# A nanobody at the helical face of YlbF

Target, the Alicyclobacillus regulator YlbF: MNSPKPVDMVELLSLTEELADAILESDEVKAYQEAEAKLQNNPKARKLLQQFQDLTEQIAELQARGVPAIHMANMLKTLESVKQELDSEPEAVLLQKSAENVENLLEQIGKQMARPLTEPYTFKKD

Starting nanobody: QVQLQESGGGLVQAGGSLRLSCAASGRIFGWAFAGWYRQAPGKERELVATINDRGNTNYADSVRGRFTIARDNAKNTVYLQMNSLNPEDTAVYYCNATISPGYFPPHLEYWGQGTQVTVSS

Predicted complex (target, then binder):
Amino acid sequence: MNSPKPVDMVELLSLTEELADAILESDEVKAYQEAEAKLQNNPKARKLLQQFQDLTEQIAELQARGVPAIHMANMLKTLESVKQELDSEPEAVLLQKSAENVENLLEQIGKQMARPLTEPYTFKKD
Amino acid sequence: QVQLQESGGGLVQAGGSLRLSCAASGRIFGWAFAGWYRQAPGKERELVATINDRGNTNYADSVRGRFTIARDNAKNTVYLQMNSLNPEDTAVYYCNATISPGYFPPHLEYWGQGTQVTVSS
């Protein structure tokens, strides 16, 4: 006859660390790490990626401040040009695809963790 | 370059229905957030409806129960079904979306050019 257990925060944190470790050892994360390593050996793709990320951060910041798109026209044009070049680099495309696989893995894990909360509750009467 | 294109606007009599579409062009890597806003002459732009990446929706009080927002990820398209239209719904309707451009940067905000909806008595 076991009484209901309260949440043990030490046990919960330990299980969370085990999940994080399992994610880091997954095929998806390992493929992403390999893609990062391959990108390190393509200086052109690295530079393009840095430009792309810097531009998108700048544009996002200006949009958050309410700056109209017409005042960012040259930045937006440059972003599209950098994007087209980046999409032509095999190591960059590999990085994007492996990152999408990691995102899909994390989404699936999140859905599993939420499943008991989102499933219909059936309550027996009598 | 990602661009949003609205369609489906026009003239309709009171009590009628319209379905607006907003299609994203170019390669996109996912919608984080999408919505419809409207602006009547001489008024401020107002939120009409939103949908997030989990499918949760939100509606302005003035349209709740009459309008439905939905998305079709296969077509990169967001819809606004507008039923029981009245003249106060007359406005230019704008699509707004927050879309990933890829390669791990923050999502960017995009706006369509707008489509006119006119509801006659």

The site lay on target helices, between Leu49 and Asn104. The binder's CDR3 loop covered target Phe52, Thr56 and Ala60, while CDR1 sat near target Gln96 and Glu100. Numbering is sequential along each chain, and substitutions always refer to the binder. All structures and binding effects described here were predicted computationally, not measured.

## CDR1 and CDR3 together

The first candidate combined F29Y, D53E and P101L. Phe29 had rested on target Gln96 and Glu100, Pro101 on target Phe52, and Asp53 had no stable partner. It scored far above the start and became the running best. Leu101 reached target Lys83 as well as Phe52, a plausible but unisolated gain, while Tyr29 kept Gln96 and Glu53 stayed unengaged.

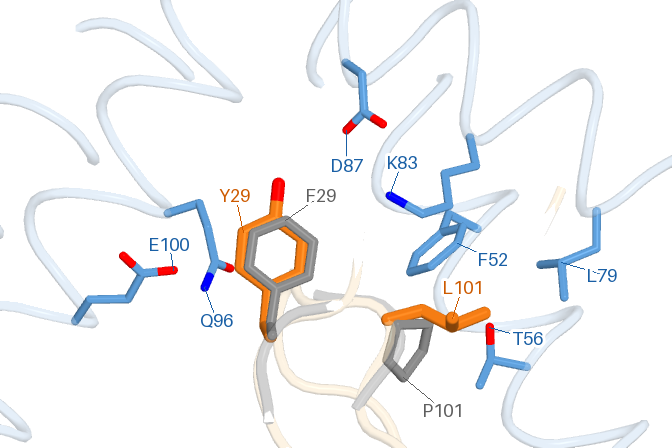
F29Y and P101L near target Phe52, Lys83 and Gln96, with old side chains gray, new ones orange and target residues blue. Throughout, dashed lines are the polar contacts of just the one model drawn; the description keeps to bonds found in a majority of the models.

Next came R27Y, Y29R, G102Q and P105Y. Arg27 had grazed target Lys83 and Asp87, Tyr29 lay on Gln96, Gly102 brushed Phe52 and Gln96, and Pro105 covered Phe52, Gln53 and Thr56. The candidate ranked far worse. Arg29 and Tyr105 both engaged target Glu103, and Gln102 bonded to Lys83, but position 105 had left its original patch, perhaps because tyrosine was too bulky.

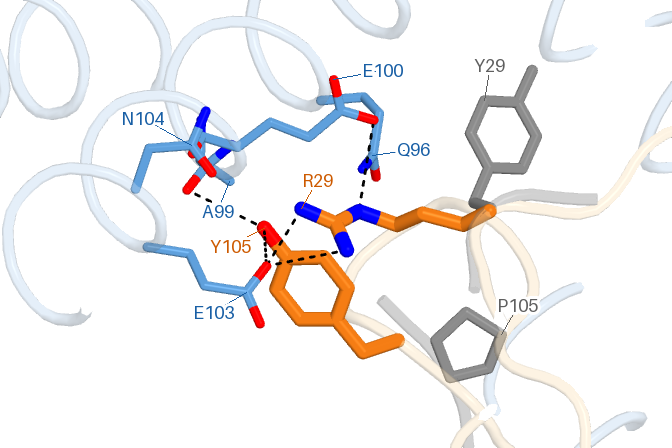
P105Y and Y29R near target Glu100 and Glu103, with the old binder laid onto the new pose.

Another candidate carried R27L, Y103F, F104M and E109D. Arg27 was peripheral, but Tyr103 nestled among target Leu49, Phe52, Leu86, Ala92 and Gln96, hydrogen-bonding to Asp87 and, through its backbone, Gln53 and Gln96. Phe104 touched target Tyr32, Leu95 and Ala99, and Glu109's backbone bonded to target Gln63. The modelled interface deteriorated sharply, leaving no reliable pose. Losing the tyrosine hydroxyl was one possible cause.

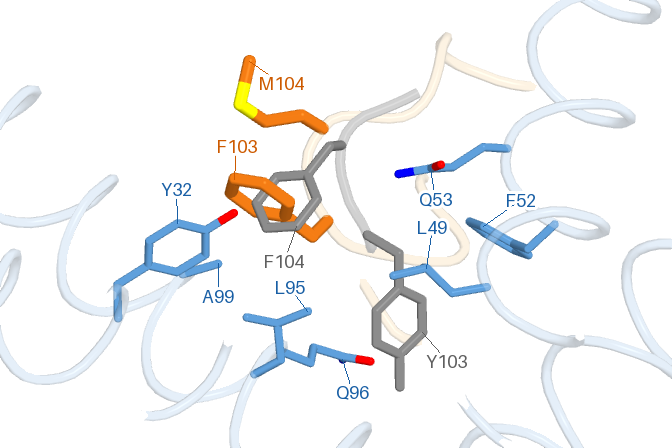
Y103F and F104M near target Tyr32, Phe52 and Gln96.

R27I alone replaced the arginine that skimmed target Lys83 and Asp87. It scored far below the running best. Ile27 only brushed Lys83. Such faint contacts hardly explained the drop, though a positive charge near Asp87 may have mattered.

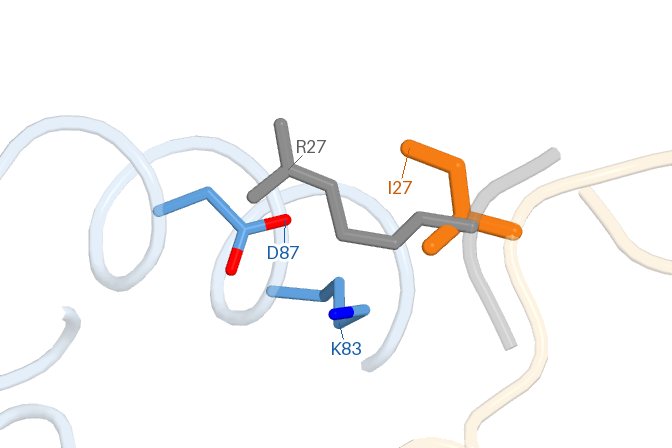
R27I beside target Lys83 and Asp87.

## The pocket beside target Phe52

Y103N put a small amide in place of the ring lying between target Leu49, Phe52 and Leu86. The candidate underperformed badly in silico and could not be placed with confidence. Asparagine can hydrogen-bond, but was probably too short to fill the pocket.

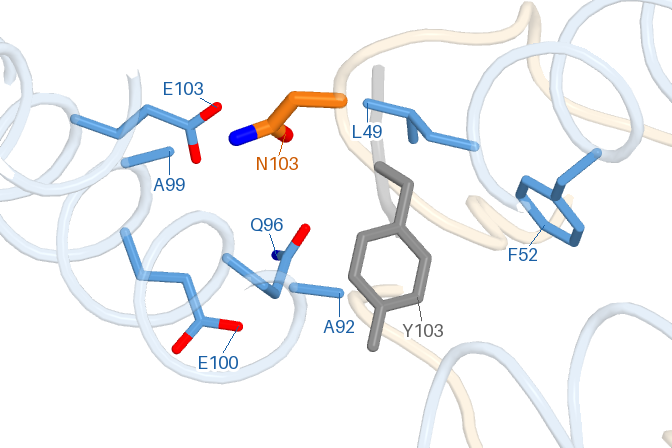
Y103N near target Leu49, Phe52 and Gln96, with the variant laid onto the earlier pose.

Y103M offered the same pocket a flexible, nonpolar chain. It ranked far worse, again without a dependable pose, suggesting that hydrophobicity alone was insufficient.

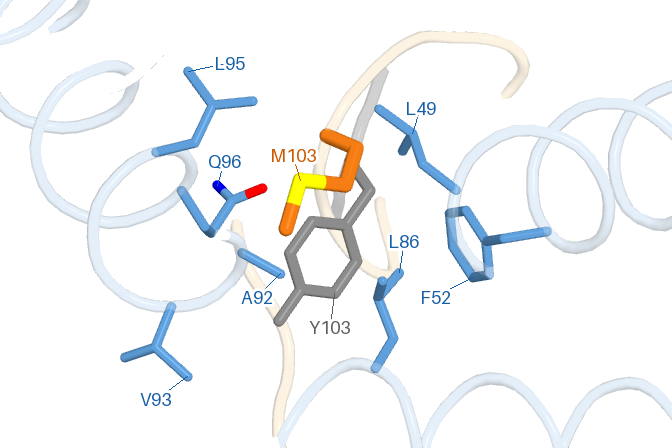
Y103M among target Leu49, Phe52 and Leu86.

With Y103I, that tyrosine gave way to a compact, branched residue. The modelled interaction got much weaker and its geometry was uncertain. Isoleucine has neither a flat ring nor a hydroxyl for target Asp87, and either absence could have counted.

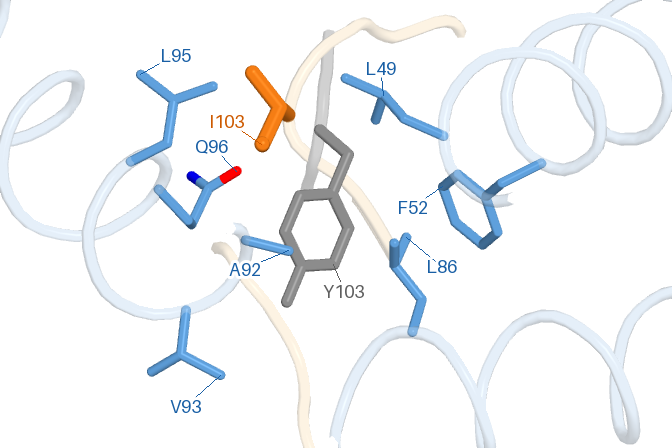
Y103I among target Phe52, Leu86 and Ala92.

## The surface from target Gln53 to Gln63

P105T replaced the proline on target Phe52, Gln53 and Thr56. The modelled interface improved, making this the running best. Thr105 kept those partners, and binder Pro106 gained contact with target Thr56. A similarly small residue with a freer backbone may have let the loop settle.

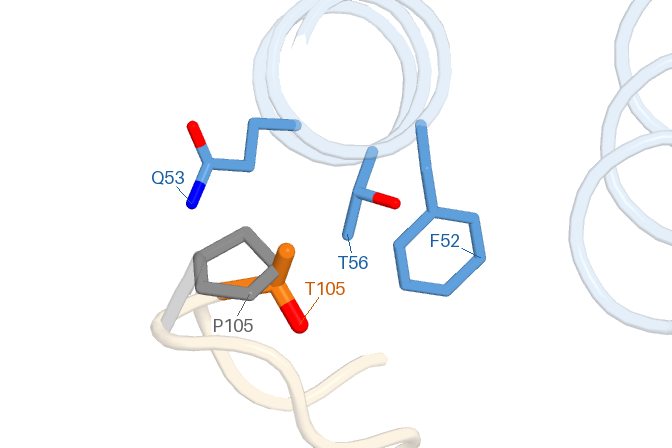
P105T against target Phe52, Gln53 and Thr56.

E109S shortened the glutamate whose backbone bonded to target Gln63. This candidate scored far below the running best. Ser109 preserved the bond, so the contacts left the loss unexplained.

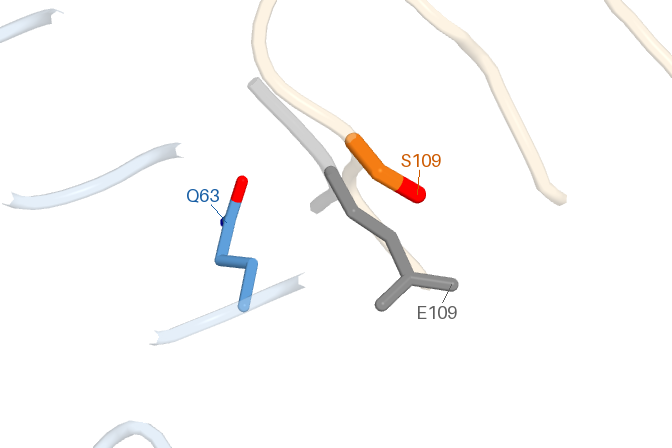
E109S beside target Gln63.

E109S then reappeared with G30K, T98D and H107P. Beyond the Gln63 bond, these positions had offered little: His107 grazed target Ala60, and Gly30 and Thr98 had no lasting contacts. The combination ranked better and became the running best. Lys30 formed a salt bridge with target Glu103, and binder Tyr29 gained a hydrogen bond to it. That acidic partner may have offset the serine's cost, though no companion substitution was tested alone.

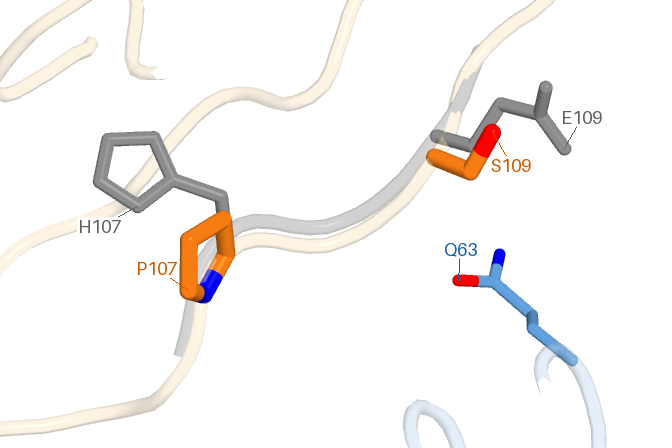
E109S and H107P near target Gln63.

## The middle of CDR3 and its neighbours

Y103L exchanged the tyrosine bonded to target Asp87 for leucine. The modelled interface deteriorated greatly. Leu103 touched target Ala99 instead of the pocket, and binder Phe104 lost target Leu95 and Ala99, suggesting that the tyrosine also positioned its neighbour.

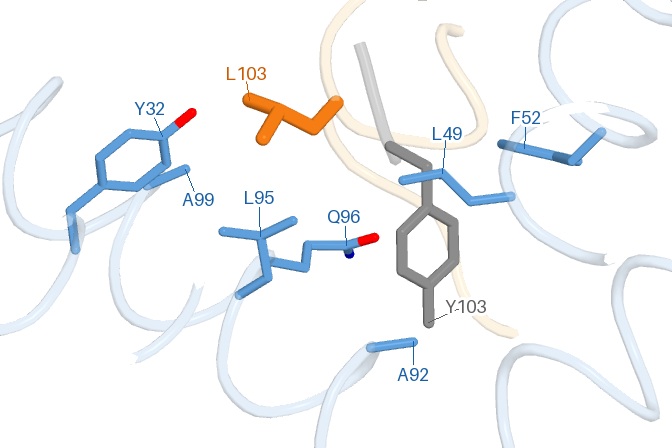
Y103L near target Phe52, Gln96 and Ala99.

T105I altered the threonine on target Phe52, Gln53 and Thr56. It ranked far worse, with no trustworthy pose. Both residues are β-branched, so isoleucine's extra bulk or missing hydroxyl may have been responsible.

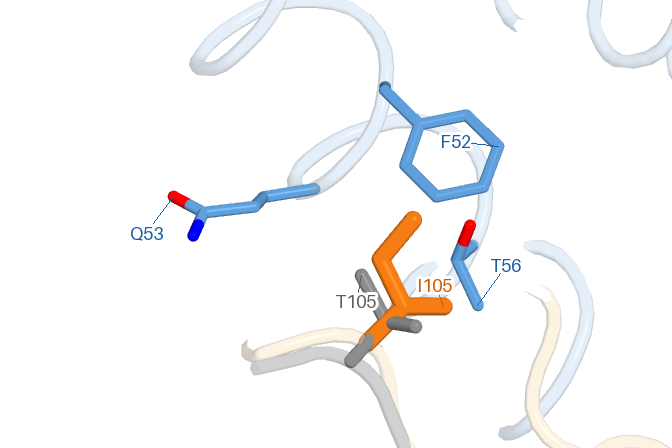
T105I near target Phe52, Gln53 and Thr56, with the variant laid onto the earlier pose.

W31I, A32I, S100D and F104G arrived together. Only Phe104 had steady contacts, with target Tyr32, Leu95 and Ala99. The candidate outperformed the running best in silico and replaced it. Gly104 merely grazed target Gln96, and the other new residues stayed unengaged. Binder Tyr29 gained packing against target Glu103, while binder Gln1 lost a backbone bond to Glu80. The phenylalanine seemed dispensable here, but the source of the gain was unclear.

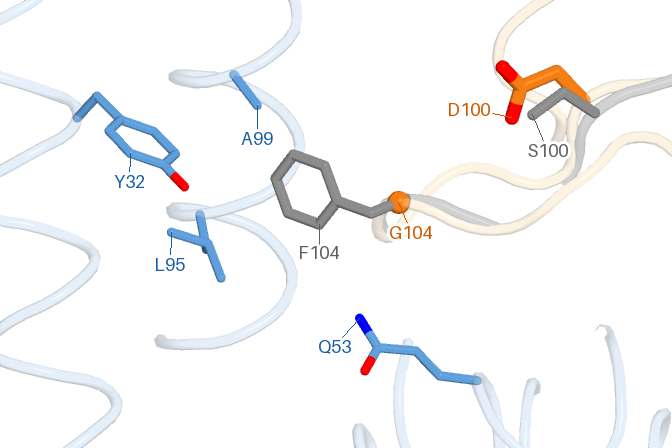
F104G and S100D near target Tyr32, Leu95 and Ala99.

L108I reshaped the leucine lying on target Thr56, Ile59 and Ala60. It scored about level with the running best and was not kept. Ile108 retained those partners, suggesting that either isomer suited this patch. A new salt bridge between binder Arg27 and target Asp87 brought no evident benefit.

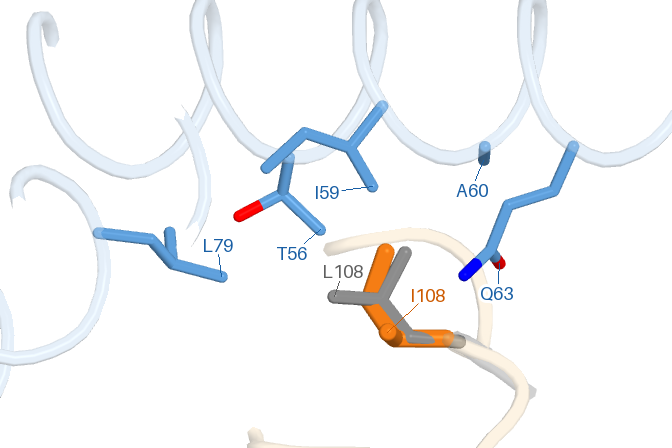
L108I against target Thr56, Ile59 and Ala60.

## Across both loops

One candidate joined R27W, Y103I, T105L and P106R. Arg27 had lain against target Asp87 with a backbone bond to Lys83, Tyr103 filled its pocket, Thr105 covered Phe52, Gln53 and Thr56, and Pro106 touched Thr56, Glu57 and Ala60. The modelled interaction got far weaker. The pose changed, with Trp27 and Ile103 meeting target Leu79, Leu105 moving to Ile59 and Arg106 to Gln63. Removing the tyrosine anchor plausibly allowed this shift.

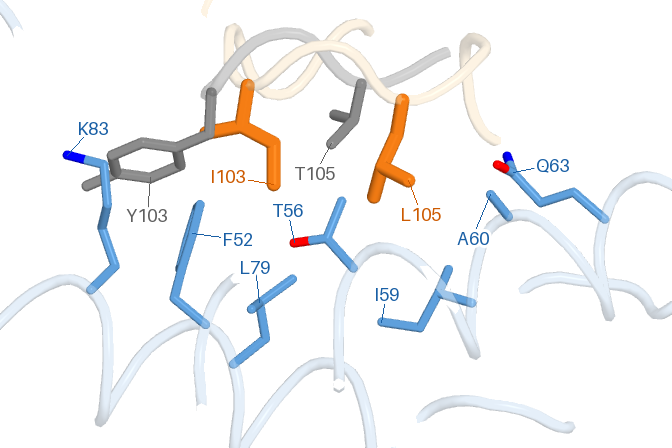
Y103I and T105L near target Phe52, Ile59 and Leu79, with the old binder laid onto the new pose.

R27Y, Y29K, T105H and P106Y changed the arginine by target Asp87, the tyrosine on Glu100 and Glu103, and the small pair over Thr56. The result ranked far worse. Tyr27 bonded to target Glu100 and His105 to Thr56, while Lys29 took over Lys30's salt bridge to Glu103. His105 lacked the Phe52 contact and Tyr106 lacked Thr56, so the polar gains may have cost close packing.

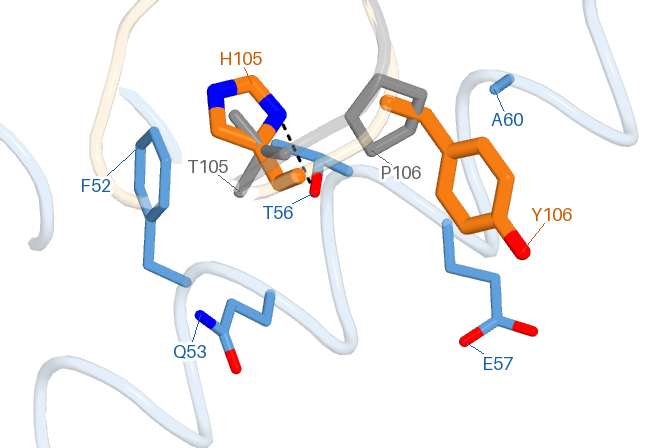
T105H and P106Y near target Phe52, Thr56 and Glu57.

Y29F, K30Y, L101P and Y103I replaced both partners of target Glu103, the leucine spanning Phe52 and Lys83, and the pocket tyrosine. This candidate scored far below the running best and yielded no credible pose. Y103I had been damaging alone and might have sufficed.

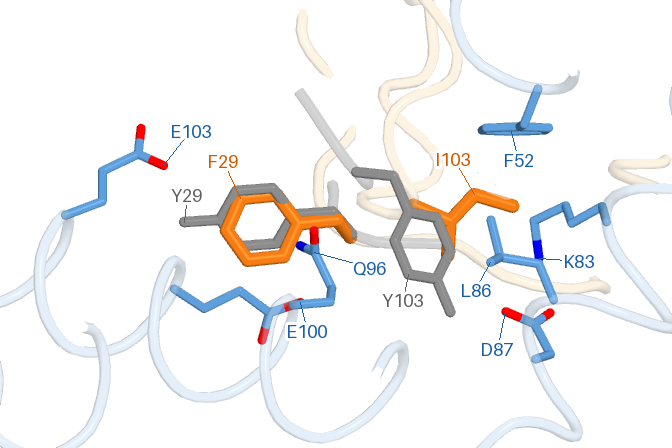
Y103I and Y29F near target Phe52, Asp87 and Glu103, with the variant laid onto the earlier pose.

Y29V, G104P and S109W altered the tyrosine on target Glu100 and Glu103, the glycine skimming Gln96, and the serine backbone-bonded to Gln63. The modelled interface deteriorated steeply. Trp109 kept that bond and Pro104 made a backbone bond to target Gln53, but Val29 lost Glu103 and binder Arg27 lost its bond to Lys83. Valine's short reach was one possible cause.

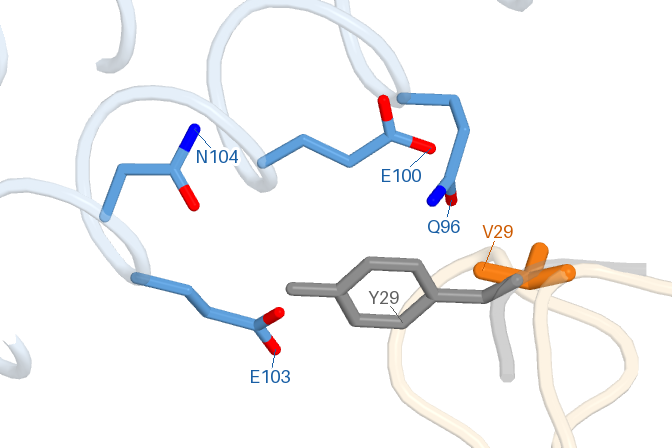
Y29V near target Gln96, Glu100 and Glu103.

## What this surface asks of a binder

The best design was the candidate that added W31I, A32I, S100D and F104G. It ranked far better than the start, with a confidently predicted interface.

Its sequence: QVQLQESGGGLVQAGGSLRLSCAASGRIYKIIFAGWYRQAPGKERELVATINERGNTNYADSVRGRFTIARDNAKNTVYLQMNSLNPEDTAVYYCNADIDLGYGTPPLSYWGQGTQVTVSS

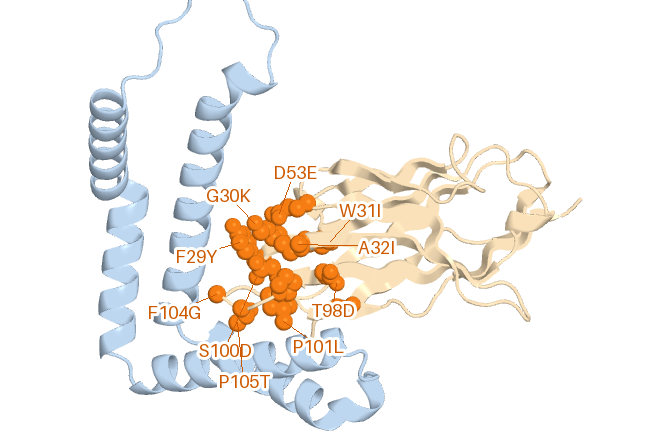
The final complex, with the target pale blue, the binder pale orange and side chains differing from the start as orange spheres.

Above all, the predictions favored binder Tyr103, with its ring among target Leu49, Phe52 and Leu86 and its hydroxyl toward Asp87. Along target Thr56 and Ala60, they favored small Thr105 and Pro106, with leucine or isoleucine at 108. Leu101 across target Phe52 and Lys83, and Tyr29 and Lys30 at target Glu103, were supported only in combinations. Position 109 bonded to target Gln63 through its backbone, yet its side chain still mattered.

The predictions argued against replacing Tyr103, putting a larger residue than threonine at 105, or giving up Arg27, and new polar contacts did not rescue candidates that lost the central packing.